A nanobody against a DUF6471 domain, one replacement at a time

The target was a DUF6471 domain-containing protein from Alteromonadaceae, possibly one domain of a longer chain: MDPQESINNRIALEPYKLAVKRYIRAMMMLKGVKYEDLSDALASRGIVIKAGNLRSKINKGMIATDLFIALIEILDVQQTAMVDILKLLDQSSENS

The starting binder was this nanobody: EVQLVESGGGLVQAGGSLRLSCVASGITVSDNLLAWYRQPPGNERDWVATIRGETINYADSVKGRFTVSRDNAKNTLYLQMNSLEPEDTATYYCWDLFYDIWGQGTLVTVSS

The predicted pose of the binder on its target:
Amino acid sequence: MDPQESINNRIALEPYKLAVKRYIRAMMMLKGVKYEDLSDALASRGIVIKAGNLRSKINKGMIATDLFIALIEILDVQQTAMVDILKLLDQSSENS
Amino acid sequence: EVQLVESGGGLVQAGGSLRLSCVASGITVSDNLLAWYRQPPGNERDWVATIRGETINYADSVKGRFTVSRDNAKNTLYLQMNSLEPEDTATYYCWDLFYDIWGQGTLVTVSS
């Protein structure tokens, strides 16, 4: 891969990472859910991720699709999540 | 296009009450994720409360004293602040997640 293409991709994907990060953190605030609570809920489903590691994944906005679906289900926002994230993405692109 | 305008701040005695307003234009408050933040003098902005739909969450420091509500006909978000303490002294801001837009703020001063 061309090194410049890799740099360009990271720049182009930043708004997507920010939208995912901001959305999950906003839903955690809205629902009163801490990282420890998410970690516990994942563990009850057989998915073992420490709260600190989970916080890091969310703060980077680089969550694997399967983990993302699990988090959306735990937060009980599956009906609105994609619409809200895409709306966030549209607004973020205007500000950059 | 999108604007948030806070009002209702002022000077109040400890133990008193105030109601802040955040009038929105360009968005519908009932369909958005809105929050109250505050910035004490010389400090960073602190989260106070968040509302989306029927779900409201509060910071521990204000639970039981502050209540968020909205008037959809006036497209306005309210923050009812009761049992005010000097530590509540701050500029209070309204914020919208989807547009990442802040209002200008309204100053609340609580005297002992």

The site we will be looking at is mostly helical and takes in two stretches of the target, R22 to G32 and D84 to N95. Residues are numbered sequentially along each chain, without an antibody numbering scheme. Every structure and every effect on binding here came from a prediction, and none was measured. Each variant was compared with the best design up to that point, which I will call the parent sequence.

We begin in the nanobody's CDR3 with L97F, which made the modelled interaction much stronger. The starting design could not be placed reliably on the target. With F97 it could: the residue lay against the target's R22, A26 and L88, and its backbone formed a hydrogen bond to R22. A flat, nonpolar ring probably suited a surface made of alanine, leucine and the hydrocarbon stem of an arginine. This variant became the parent sequence.

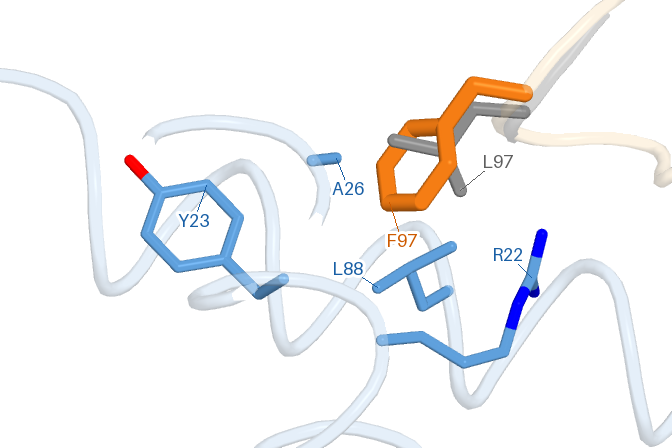
L97F beside target residues R22, Y23, A26 and L88, with the old side chain in gray, the new one in orange and the target's residues in blue. These views use one predicted model apiece and draw its polar contacts as dashes; a bond that most other predictions lack is treated as absent in the text.

With I51L, in CDR2, predicted affinity was far lower. Isoleucine and leucine both merely grazed the target's L30, so the contacts did not explain the drop. I51 stayed.

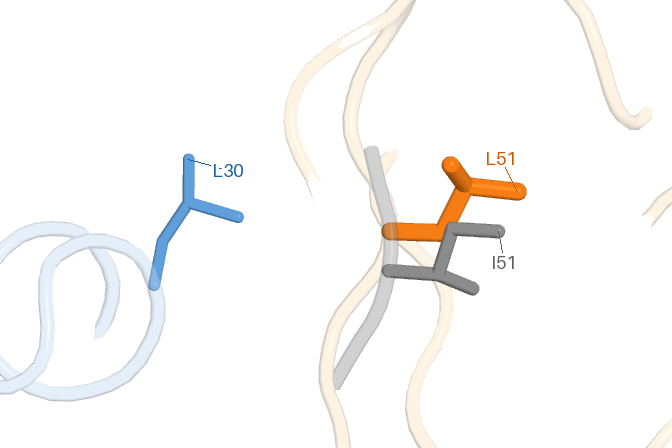
I51L shown with the target's L30.

F97Y was inferior by the score. Tyrosine kept the contacts with the target's R22, A26 and L88 and added a hydrogen bond to the backbone of R22. Elsewhere, the backbone of the nanobody's D31 gained a hydrogen bond to the target's K87. Perhaps accommodating a hydroxyl on this largely nonpolar patch cost more than those bonds returned.

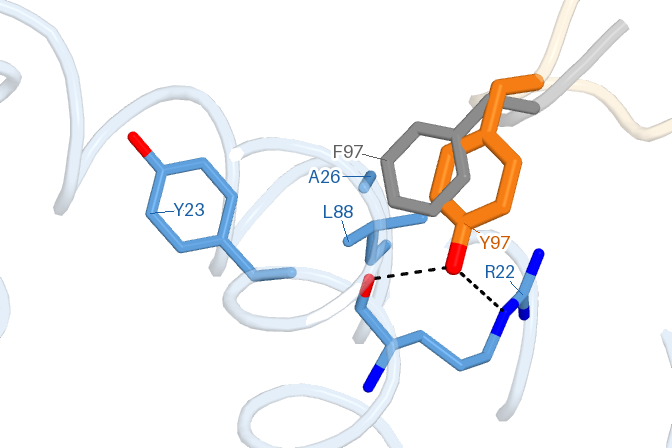
F97Y with target residues R22, Y23, A26 and L88.

When the same position took tryptophan, F97W, the modelled interface deteriorated sharply. The larger ring retained the old contacts, reached the target's Y23 and also hydrogen-bonded to the backbone of R22. It may have been too bulky to sit comfortably. As with tyrosine, additional contacts did not make a better design, and F97 was kept.

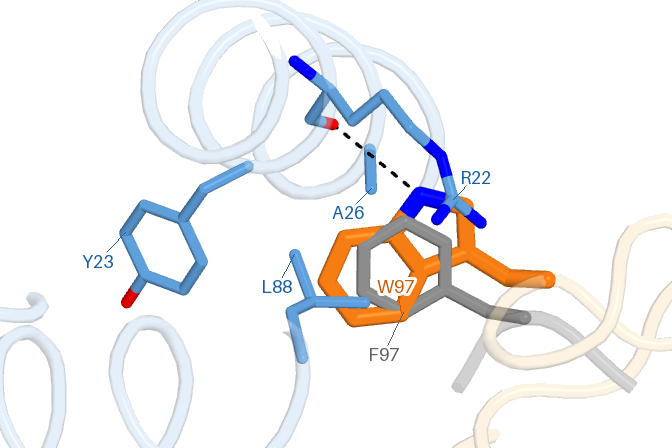
F97W with target residues R22, Y23, A26 and L88.

Next door, F98Y was expected to hurt badly. In the parent sequence, F98 rested against the target's D84, K87 and L88, whereas the variant had no dependable binding position. The only chemical difference was a hydroxyl, which suggests that the ring's tip had little room for a polar addition.

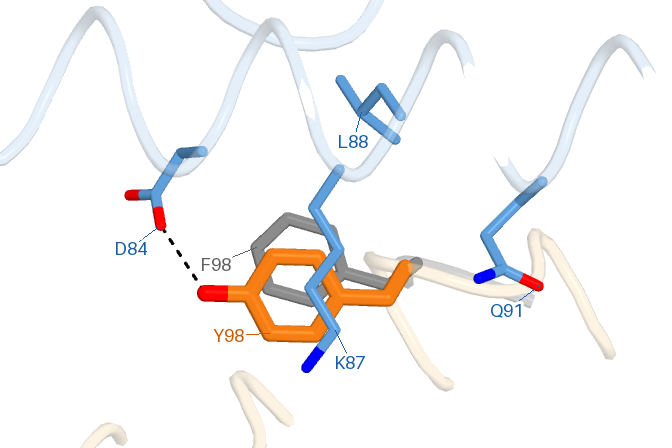
F98Y with target residues D84, K87, L88 and Q91.

Back in CDR2, T55N left predicted affinity essentially unchanged. Threonine and asparagine both leaned on the target's L30, and one small polar side chain apparently served as well as the other. The parent sequence kept T55.

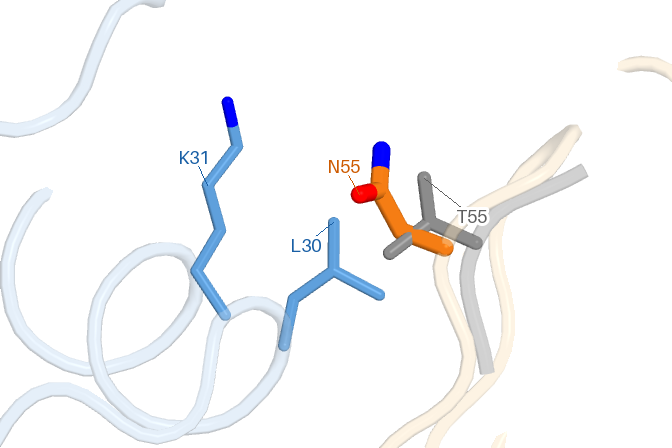
T55N with target residues L30 and K31.

With R52Y, also in CDR2, the modelled interface improved. Arginine had touched the target's L30 and formed a salt bridge with D84. Tyrosine gave up the salt bridge but hydrogen-bonded to that same aspartate, while lying against M27, L30 and D84. The backbone bond from the nanobody's D31 to the target's K87 appeared here too. A likely reading is that tyrosine matched a mixed surface, with a ring for the methionine and leucine and a hydroxyl for the acid. Y52 joined F97 in the parent sequence.

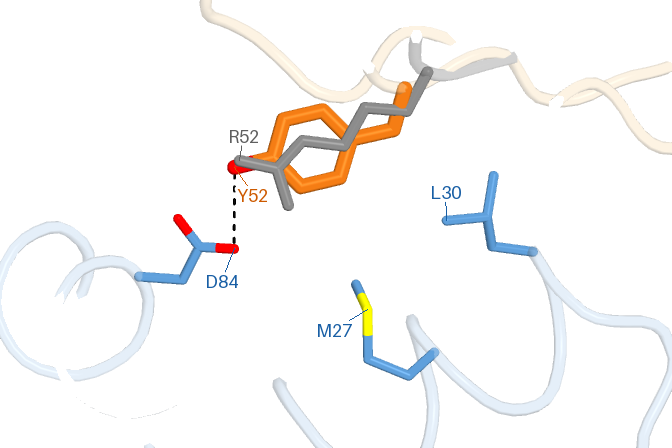
R52Y with target residues M27, L30 and D84.

In CDR1, N32D scored about the same as the parent sequence. Either side chain only brushed the target's K87, so a negative charge near that lysine brought no evident gain. The neighbouring D31 lost its backbone bond to K87, with little apparent consequence. N32 was retained.

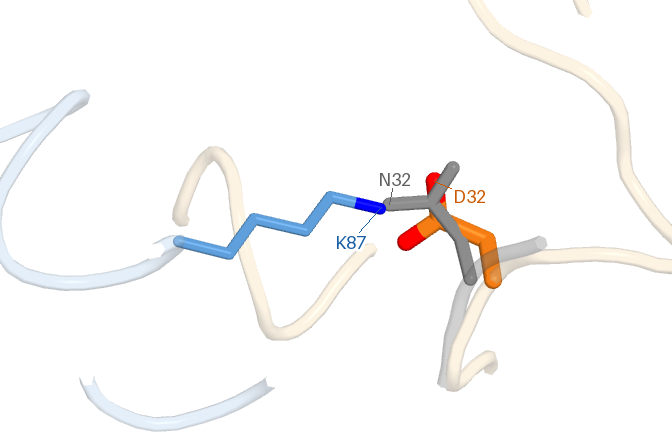
N32D shown with the target's K87.

F97S made the modelled interaction far weaker, and the nanobody no longer settled convincingly on the target. Serine could still offer a backbone to the target's R22, but it presumably had too little side chain to cover A26 and L88.

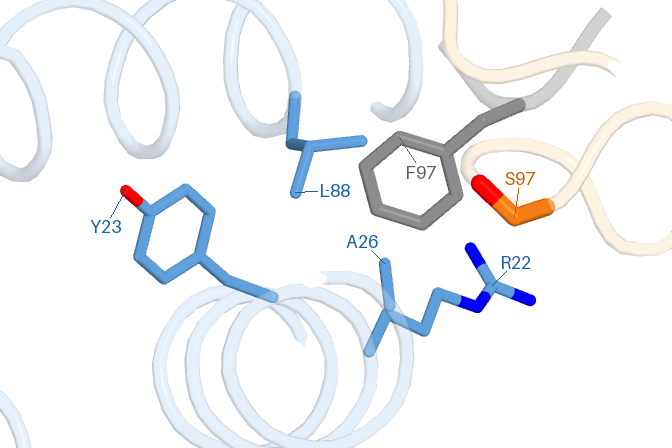
F97S with target residues R22, Y23, A26 and L88.

For F97D, predicted affinity was also much lower, with no trustworthy placement. One might have imagined aspartate pairing with the target's R22. But phenylalanine had been covering nonpolar surface there, and a short, charged group was probably a poor substitute.

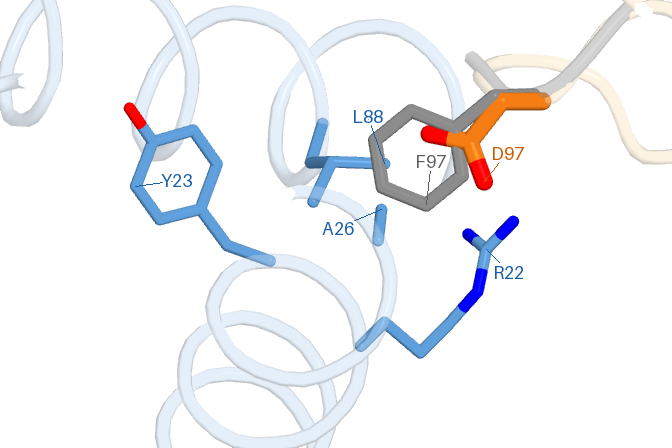
F97D, laid onto the earlier design's pose, with target residues R22, Y23, A26 and L88.

N32W was far inferior by the score. Asparagine had made only glancing contact with the target's K87, yet with tryptophan the whole binding arrangement became uncertain. Losing so slight a contact would hardly account for that. The large ring may have crowded the interface or disturbed CDR1.

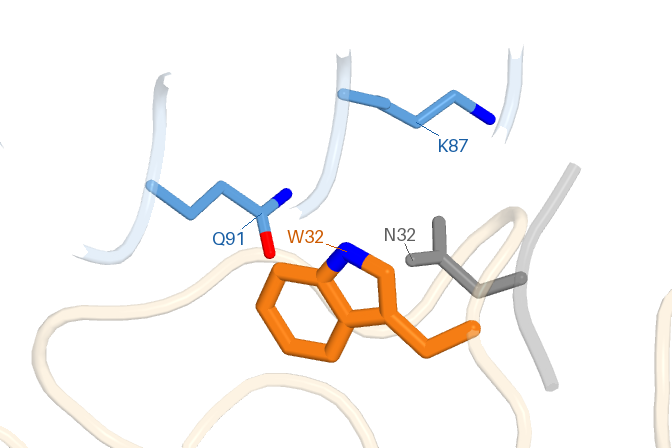
N32W with target residues K87 and Q91.

Under Y52P, the modelled interface deteriorated severely and could no longer be defined with confidence. Proline had neither the aromatic ring that lay over the target's M27 and L30 nor a hydroxyl for D84. It also restricts the backbone, so it may have reshaped CDR2. The parent sequence kept its tyrosine.

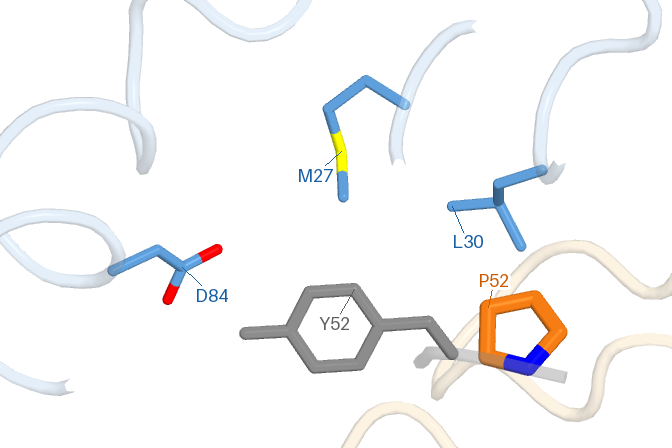
Y52P, laid onto the earlier design's pose, with target residues M27, L30 and D84.

F97H was expected to hurt a great deal, and it too left the nanobody without a reliable position. Histidine is aromatic, but smaller and more polar than phenylalanine. A ring alone, it seemed, was not enough for the target's R22, A26 and L88.

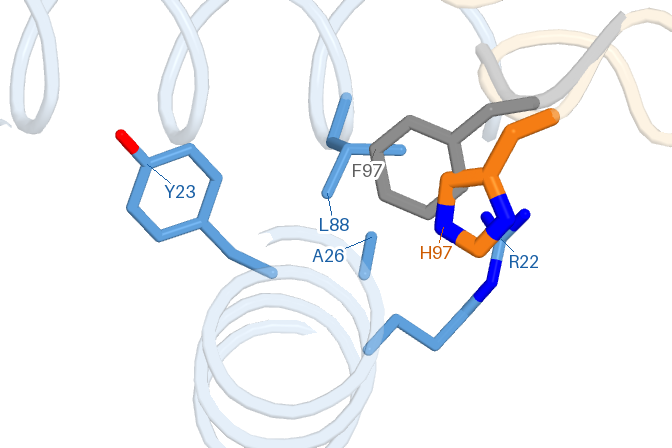
F97H, laid onto the earlier design's pose, with target residues R22, Y23, A26 and L88.

F98Y was then tried in the parent sequence that carried Y52, and the modelled interaction again became much weaker. Phenylalanine's fit against the target's D84, K87 and L88 gave way to an uncertain placement, as before. The gain in CDR2 had not made the hydroxyl tolerable, and F98 remained.

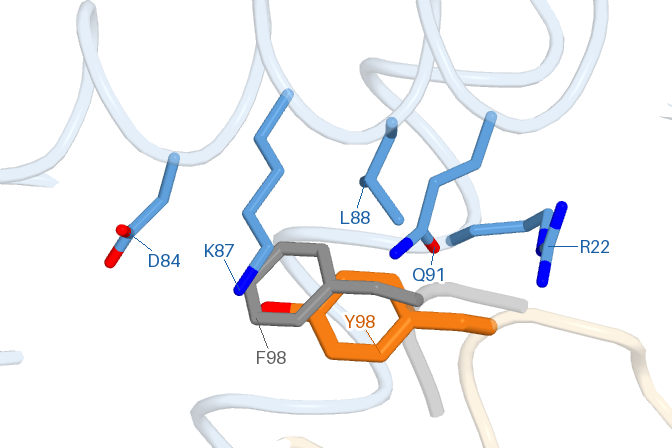
F98Y with target residues R22, D84, K87, L88 and Q91.

With T50V, in CDR2, predicted affinity was higher. Threonine had contacted the target's L30, and valine contacted both L30 and M29. These two side chains have nearly the same shape, with a methyl in valine where threonine has a hydroxyl. The benefit therefore probably came from presenting a fully nonpolar group to two nonpolar neighbours. V50 was carried into the parent sequence.

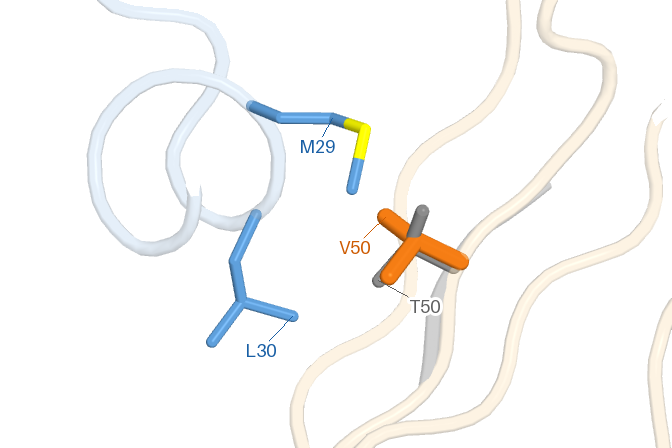
T50V with target residues M29 and L30.

In CDR1, L33V was markedly inferior by the score. Leucine had lightly touched the target's A26 and M27, and the shorter valine just reached M27. That was a small change in contacts for so large a penalty. Possibly the position needed a longer side chain to fill space or support the neighbouring loops.

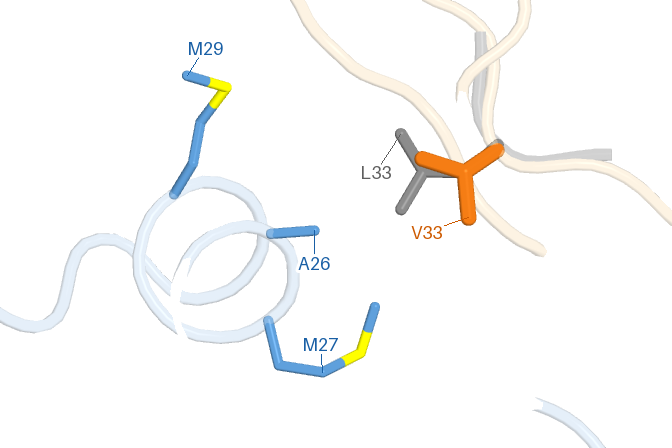
L33V with target residues A26, M27 and M29.

L33F left the modelled interaction about as strong as before. Phenylalanine made fuller contact than leucine, lying against the target's A26, M27 and L30, but this brought no clear advantage. The position seemed to tolerate growth better than shortening, and L33 stayed.

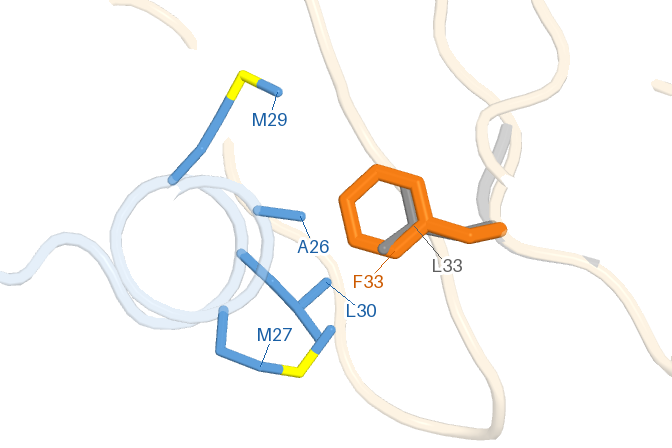
L33F with target residues A26, M27, M29 and L30.

The best design overall carried L97F, R52Y and T50V. It was far superior to the start by the score, although its predicted interface was only moderately confident.

Its sequence was: EVQLVESGGGLVQAGGSLRLSCVASGITVSDNLLAWYRQPPGNERDWVAVIYGETINYADSVKGRFTVSRDNAKNTLYLQMNSLEPEDTATYYCWDFFYDIWGQGTLVTVSS

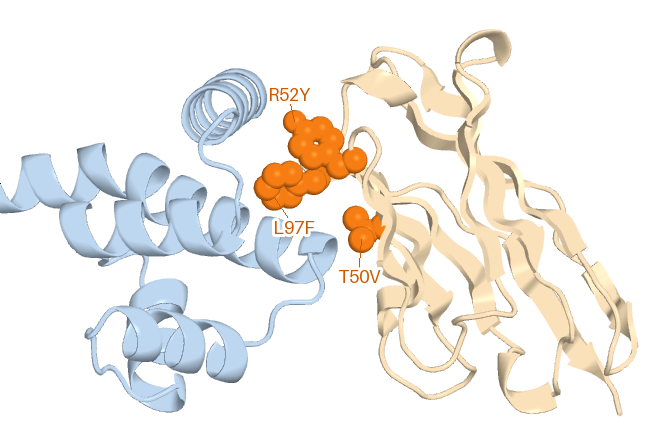
The whole final complex, with the target in pale blue, the binder in pale orange and the side chains that differ from the start as orange spheres.

So what did this target want from a binder? In CDR3, the predictions favored phenylalanine at both 97 and 98, the first against the target's R22, A26 and L88, the second against D84, K87 and L88. In CDR2, they favored nonpolar valine at 50 against the target's M29 and L30, and tyrosine at 52 to cover M27 and L30 while hydrogen-bonding to D84.

Around that core, the nanobody's framework W47 and CDR2 N57 met the target's M29, its T55 met L30, its D31 met K87, and its Y99 reached Q91 and N95. Of these, only T55 was varied, and asparagine did about as well.

The predictions argued against smaller, larger or more polar residues at binder position 97, a hydroxyl at 98 and proline at 52. They also favored keeping isoleucine at 51, a small side chain at 32, and leucine or phenylalanine at 33, even though the original residues there had little direct contact with the target. Above all, they favored well-fitted hydrophobic side chains, and an extra hydrogen bond or contact did not by itself mean higher predicted affinity.